# Substitutions in a minibinder against a GIY-YIG protein

The target is a GIY-YIG domain-containing protein from Pseudomonadota. Its site combines helices, strands and loops, with hydrophobic side chains bordered by polar and charged ones.

Target sequence: MVNLLTGVAKAAKKRAQTDAIQPVVEFFQIRPTSVRNGSNWRIFDEGKGDSSHPYLAGLKRELEAHRGIYIFYDSRGRALYVGKTKSQSLWKEINLAYNRDRDPQVQKILRVQHPERRQDFRTADEMRRQIRPVSVRLHELAEYVSAYRVAEDMIVDIESLLIRSFPNDLLNKKIENLTWK

Starting binder, 71 residues: MKNYDKFTGKDVLVRIKLRAINKKTGESKYNEFDGYFSKRSLEVFDQFLEIHFGRDEDTKIEIEVEDLREQ

Predicted complex (target, then binder):
């Protein structure tokens, strides 16, 4: 219905609205690159000098040049997190979000923690082992990222609409109880 | 029909109704939420849905916007 009835009108609206939102990259498969001895990660490393990857270098330049909205996805392509940036570049904000392990950017996963034991085993009743919440980063969960340049006056509204609109549960804390069913 | 001309460019209270349809099985999921949005925001959001989900071979998104200013 939407595509059939609005074909001509859609072409005109698309042209008129092109400056408001434009994709920088969609479903980029993240190439996690360790920095600071594994304490932080980047979504990719373009390399330097003769080793520079021209595609990644170009992508980084585009992300550095723009602000807007980004979406992280898990390995099945499901959206995990929607974020925005008005003051920092998409490059900087995406990498900050990728590594953040605090509210609201951190998803906590309940999982069994086994002790890192050096010597003595202790029975389960002695260890008080149980399922524990753990803090995780998007670095541990995300496989893909999309980024969109968005007109400054629209960024907040579009992020809000996107957070509420995906058909699966998002990891954004303020809207995480929005459940499709 | 997604004609946003009735919105005057100021934020208006609307109910956004979304249906996600699996194109292969016909199964669907439904969600709705209320919010204050301008005509421009709704038009750009509609454009984004076309860009993002128009390429998705497995998922169709249907959107309906209900004006809640009356009553």
């Amino acid at each position: 219905m939407v595509n059939l009835l609005t074909g001509v009108a859609k072409a005109a609206k698309k042209r008129a609205q092109t400056d408001a939102i434009q994709p920088v990259v969609e479903f980029f498969q993240i190439r996690p690159t360790s920095v600071r001895n594994g304490s932080n990660w980047r979504i990719f490393d373009e390399g330097k000098g003769d080793s520079s990857h021209p595609y990644l270098a170009g992508l980084k330049r585009e992300l550095e040049a723009h602000r807007g909205i980004y979406i992280f996805y898990d390995s099945r392509g499901r959206a995990l997190y929607v974020g925005k940036t008005k003051s920092q570049s998409l490059w900087k904000e995406i990498n900050l979000a990728y590594n953040r392990d605090r509210d609201p950017q951190v998803q906590k996963i309940l999982r069994v923690q086994h002790p890192e034991r050096r010597q003595d085993f202790r029975t389960a009743d002695e260890m008080r082992r149980q399922i524990r919440p753990v803090s995780v980063r998007l670095h541990e969960l995300a496989e893909y990222v999309s980024a969109y340049r968005v007109a400054e006056d629209m960024i907040v509204d579009i992020e809000s609409l996107l957070i509420r609109s995906f058909p699966n549960d998002l990891l954004n804390k303020k809207i995480e109880n929005l459940t499709w069913k | 029909m997604k004609n946003y001309d009735k919105f005057t460019g100021k934020d208006v209270l609307v109910r956004i109704k979304l249906r996600a349809i699996n194109k292969k099985t016909g199964e669907s999921k439904y969600n709705e939420f209320d919010g204050y949005f301008s005509k421009r925001s709704l038009e750009v959001f509609d454009q984004f849905l076309e860009i993002h989900f128009g390429r998705d071979e497995d998922t169709k998104i249907e959107i309906e916007v209900e004006d809640l200013r009356e009553q």

Nothing here has been measured; all structures and outcomes are computed predictions. Each variant is made from, and compared with, the baseline: the best design so far.

## 1. H52R

Q: Does H52R make this a weaker binder?

A: No, it is predicted to be far stronger, and H52R joins the baseline. On the binder's helix, histidine hydrogen-bonds to target Y73 and touches F166. Arginine keeps that bond and lies against target F27 and Y73 as the binder shifts. Its long side chain and flat, charged tip probably suit these aromatic rings.

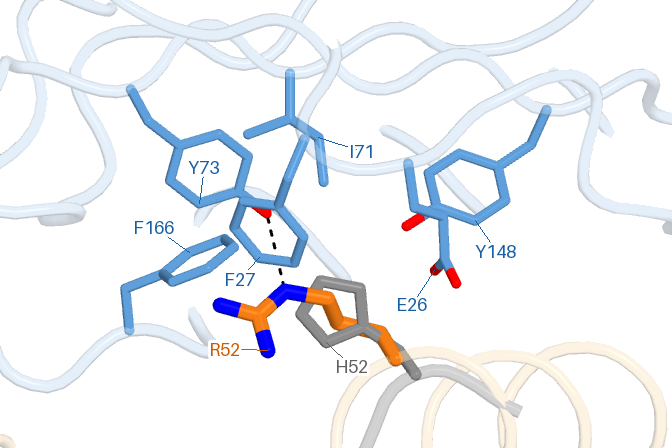
H52R, with the old side chain gray, the new one orange, and target residues including F27, Y73 and F166 blue. Each close-up shows one of several predicted models, with close polar atoms joined by dashes; the text counts only contacts that most of the models share.

## 2. E43L+F53W+I61M

Q: Does E43L+F53W+I61M outperform the baseline at binding?

A: No, it is predicted to underperform badly and is dropped. On the binder's helix, F53 rests against target F166, whereas the bulkier W53 only grazes it, and L43 hardly reaches target Q17. On the third strand, M61 meets target W180. Lost aromatic packing may contribute, but no substitution is isolated.

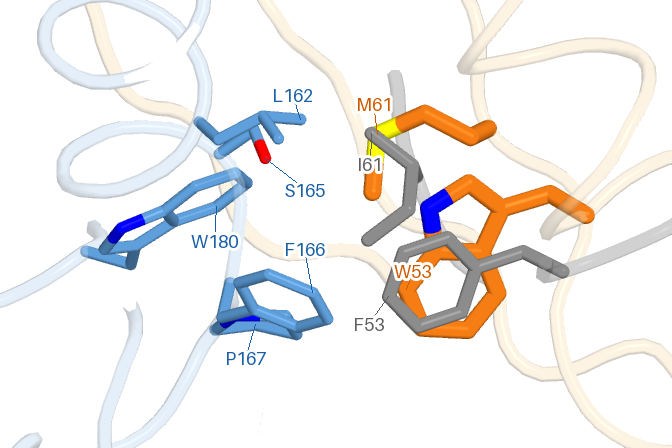
F53W+I61M, with target residues including F166, P167 and W180.

## 3. Y30S

Q: After Y30S, how well does this binder bind?

A: Less well, the prediction suggests, so the baseline stays. Neither residue at this second-strand position holds a target contact, but neighbouring binder N31 loses its hydrogen bond to the backbone of target R164. The effect may be indirect, since serine generally supports a strand less well than tyrosine.

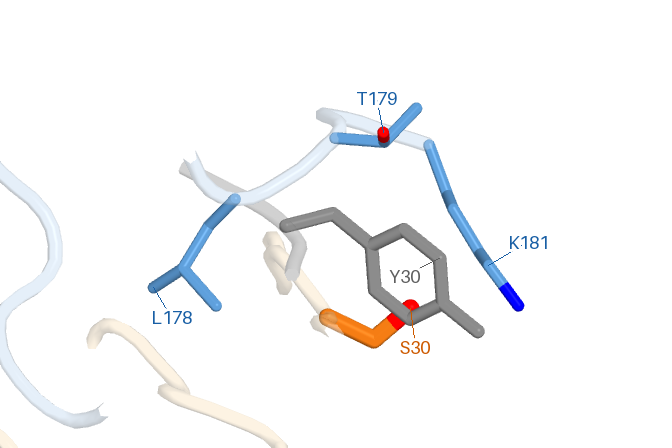
Y30S, with target L178, T179 and K181.

## 4. I16T+N31Q+F37Y+F53L

Q: In which direction does I16T+N31Q+F37Y+F53L shift affinity?

A: Downward; predicted affinity drops, and the variant is set aside. Binder T16, on the first strand, loses contact with target L161, and L53 loses target F166. On the second strand, Q31 keeps the bond to target R164, while Y37 adds one to target S160. The binder shifts and its R52 loses the bond to target Y73. Together, the losses plausibly outweigh the gains.

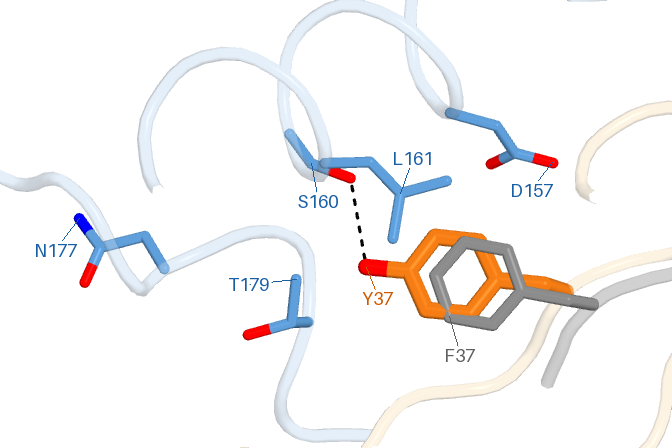
F37Y, with target residues including D157, S160 and L161.

## 5. I63L

Q: How does predicted affinity change with I63L?

A: It holds about steady, and the baseline stays. Neither side chain at this third-strand position engages the target. The binder's strands trade some contacts for others around target S165, apparently an even exchange.

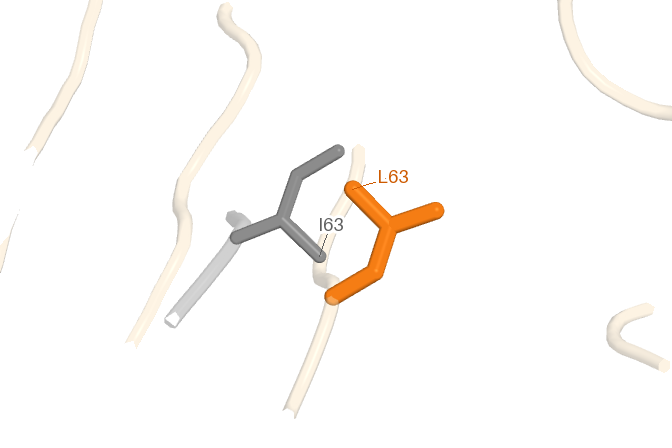
I63L, with no target residue near enough to draw.

## 6. Q47L

Q: How does Q47L look for binding?

A: Poor; modelled binding deteriorates, so Q47 stays. This helix glutamine touches target Q17 and hydrogen-bonds to its backbone. Leucine touches target Q17 and I21 but cannot form that bond, which seems to be worth more here than added hydrophobic contact.

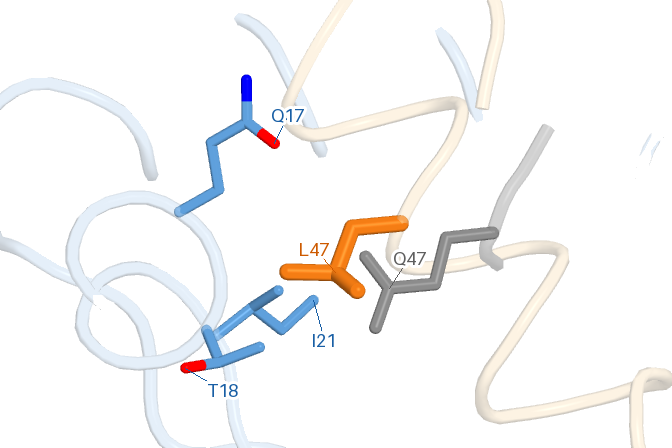
Q47L, with target Q17, T18 and I21.

## 7. I16V+Y30S+Y36D+F37Y

Q: Is the binder weaker with I16V+Y30S+Y36D+F37Y?

A: It is predicted to be stronger, in fact, and all four substitutions enter the baseline. Binder Y37 keeps its ring against target D157 and L161 and adds a hydrogen bond to S160. Binder V16 only brushes target L161, D36 gives up the second strand's contacts with target T179 and K181, and S30 makes none.

The binder also repositions. Y37's hydroxyl may help, but F37Y and Y30S each appear in an earlier losing variant, so the benefit cannot be assigned to one substitution.

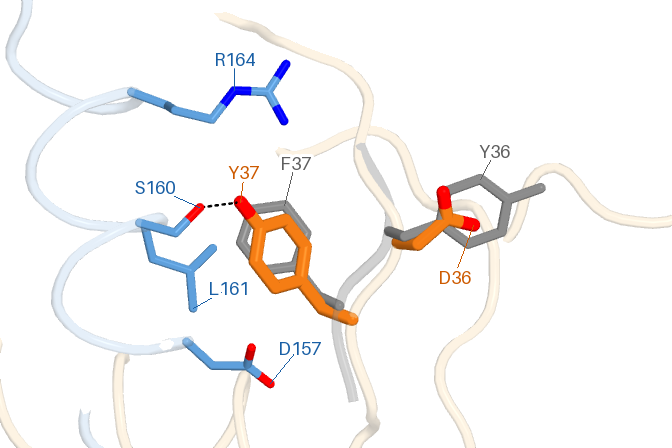
F37Y+Y36D, with the old binder overlaid on the new pose and target D157, S160, L161 and R164.

## 8. A20N

Q: Does the A20N variant bind better than the baseline?

A: No, they are predicted to perform alike, so alanine stays. On the binder's first strand, asparagine trades contact with target L170 for a hydrogen bond to the backbone of S165. Binder N31 and D34 lose bonds to target S165 and R164, respectively, which may cancel the gain.

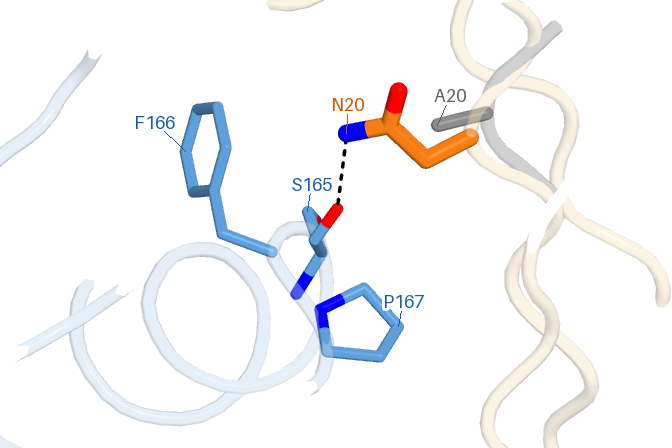
A20N, with the old binder overlaid on the new pose and target S165, F166 and P167.

## 9. T8S+D11A+T59I

Q: After T8S+D11A+T59I, how well does this binder bind?

A: Better, by prediction, and this becomes the baseline. D11A removes a negative charge from a binder loop near target D157, probably easing repulsion. On the third strand, I59 gains hydrophobic contact with target I175, which threonine lacked. Binder loop position 8 makes no contact either way. The individual contributions remain unresolved.

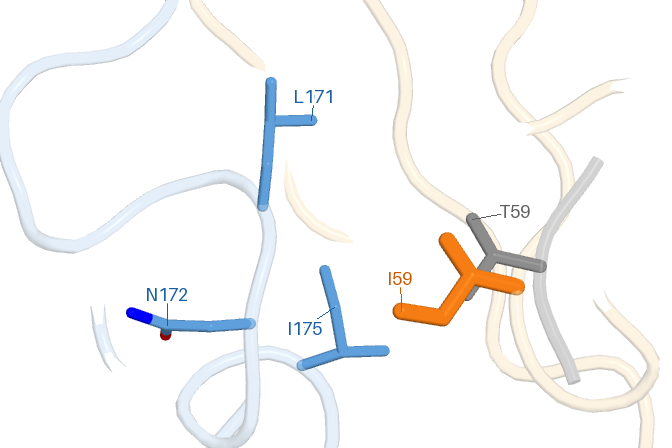
T59I, with target L171, N172 and I175.

## 10. K29V+N31I+Y37I+R52M

Q: Which way does K29V+N31I+Y37I+R52M move affinity?

A: Downward; predicted affinity drops steeply, and the baseline stays. Binder I31 and I37 still touch the target, but lose the hydrogen bonds to its R164 backbone and S160. Binder M52 leaves target F27 for Y148, and second-strand V29 exchanges target L178 for L170. Hydrophobic contact seems a poor replacement for this set of specific interactions.

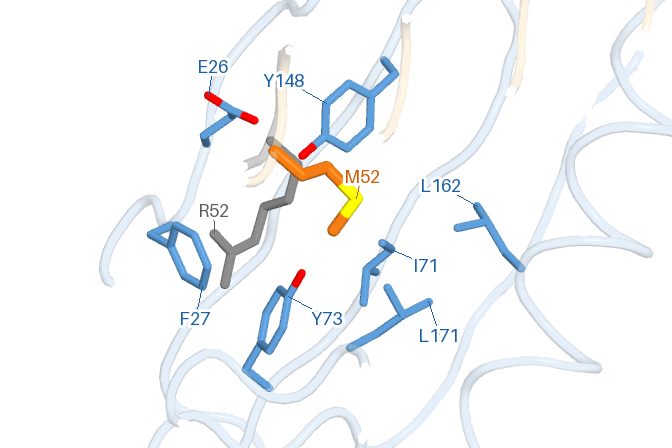
R52M, with target residues including F27, Y73 and Y148.

## 11. D5E

Q: What happens to predicted affinity with D5E?

A: It stays about level, and D5E is not kept. This binder loop position retains its negative charge and has no lasting target contact in either form.

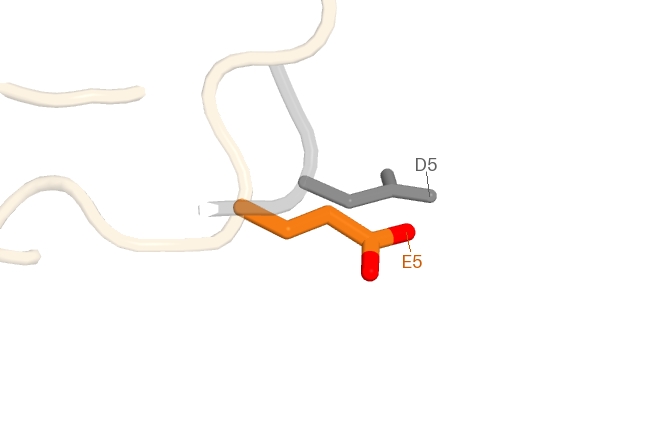
D5E, with no target residue near enough to draw.

## 12. R40K+V44I+Q47D+I51R

Q: How does R40K+V44I+Q47D+I51R look for binding?

A: Very poor; computed binding deteriorates sharply, and the variant is dropped. All four lie on the binder's helix. K40 loses the salt bridge to target D153, and D47, lacking glutamine's amide, loses the bond to target Q17. R51 gains a salt bridge to target E26 but abandons target I21, P23 and Y148. I44 keeps valine's partners. The combined loss of polar anchors and packing probably explains the fall.

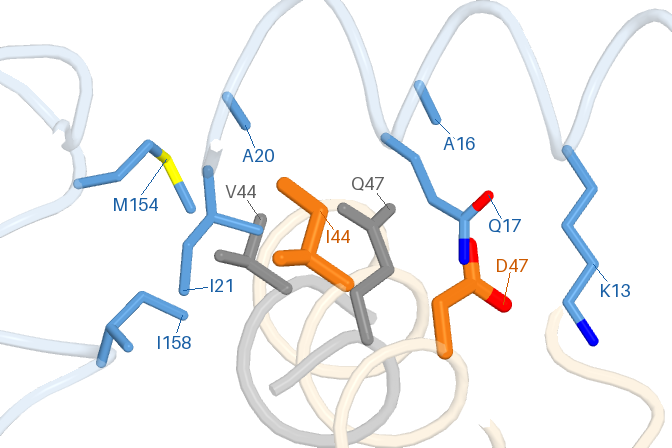
V44I+Q47D, with target residues including Q17, I21, M154 and I158.

## 13. Y37F+R40K+E50Y+R52I

Q: Does Y37F+R40K+E50Y+R52I weaken the binder?

A: Yes, it is predicted to be much weaker, so the baseline stays. Binder F37 lacks the hydroxyl that bonds to target S160, and K40 again loses target D153, perhaps through shorter reach. Binder I52 leaves target F27 and only skims nearby residues, while helix position 50 makes no contact either way. Any of these losses could contribute.

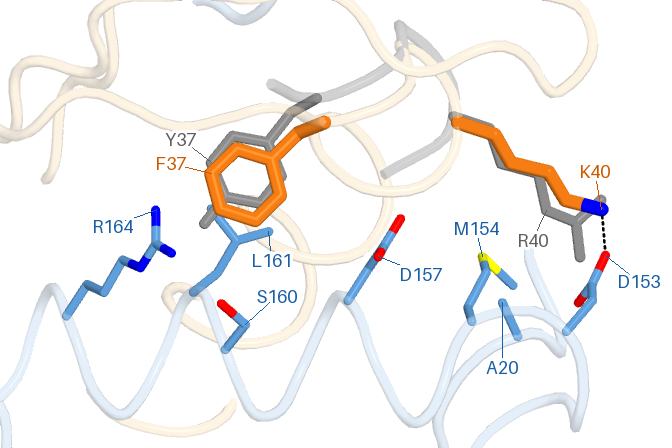
Y37F+R40K, with target residues including D153, M154, S160 and L161.

## 14. I63L

Q: Does I63L outperform the current baseline at binding?

A: No, predicted binding is again similar, and isoleucine stays. Binder L63 just grazes target N3, and binder F53 regains target F166, without evident benefit.

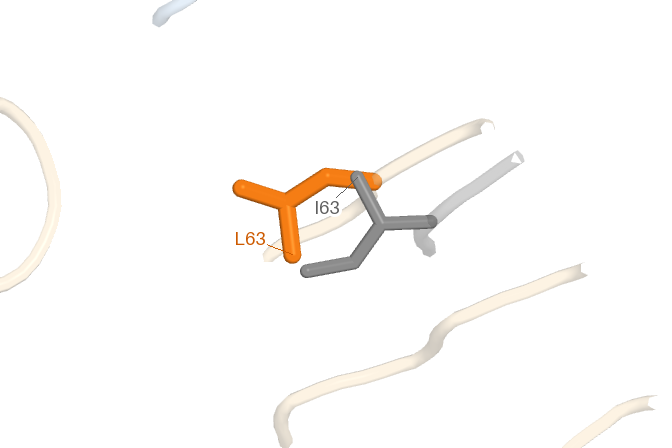
I63L, with no target residue near enough to draw.

## 15. M1Q

Q: After M1Q, how well does this binder bind?

A: It is expected to bind less well, so methionine stays. Neither residue at the binder's N-terminus holds onto the target, and the contacts do not explain the result.

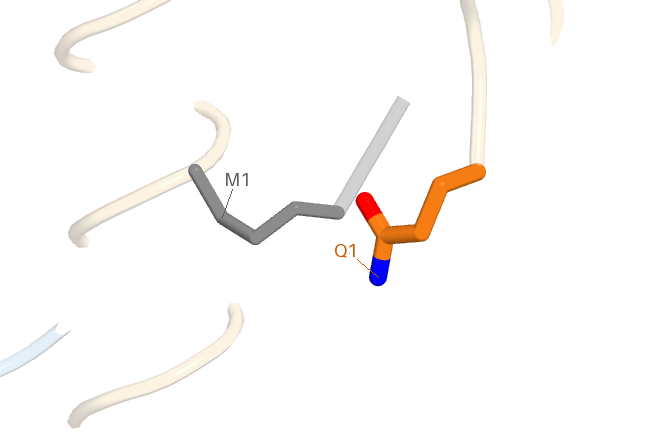
M1Q, with the old binder overlaid on the new pose and no target residue near enough to draw.

## What the predictions favor

The best design is variant 9, carrying T8S+D11A+I16V+Y30S+Y36D+F37Y+H52R+T59I. Its interface is confidently modelled, and it is predicted to bind far better than the start.

Final sequence: MKNYDKFSGKAVLVRVKLRAINKKTGESKSNEFDGDYSKRSLEVFDQFLEIRFGRDEDIKIEIEVEDLREQ

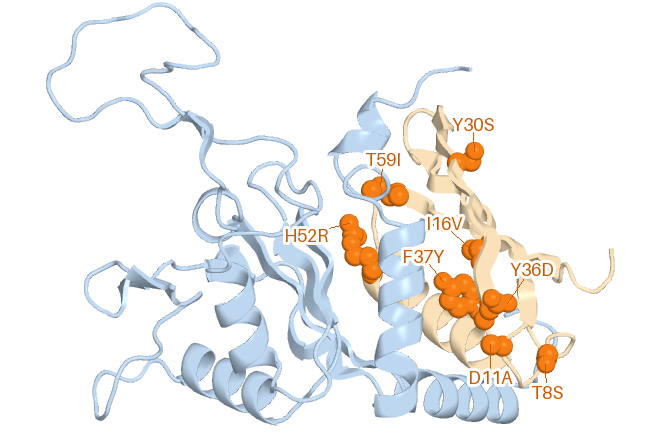
The final complex, with the target pale blue, the binder pale orange and substituted side chains as orange spheres.

The predictions favor a hydrophobic helix face, with binder V44, F45, F48 and I51 covering target I21, Y148, I158, L161 and L162. Binder F53, I59 and I61 extend that surface to target L171 and I175.

Around it, they favor specific polar side chains. Single substitutions support arginine at binder position 52, against target F27, and glutamine at 47, bonded to target Q17. Combined substitutions suggest tyrosine at 37 for target S160, arginine at 40 for target D153, and an amide at 31 for the backbone of target R164.

They disfavor replacing these polar anchors with purely hydrophobic residues. Less certainly, they also argue against altering binder F53, putting a charge at binder position 51, or leaving an acidic side chain near target D157.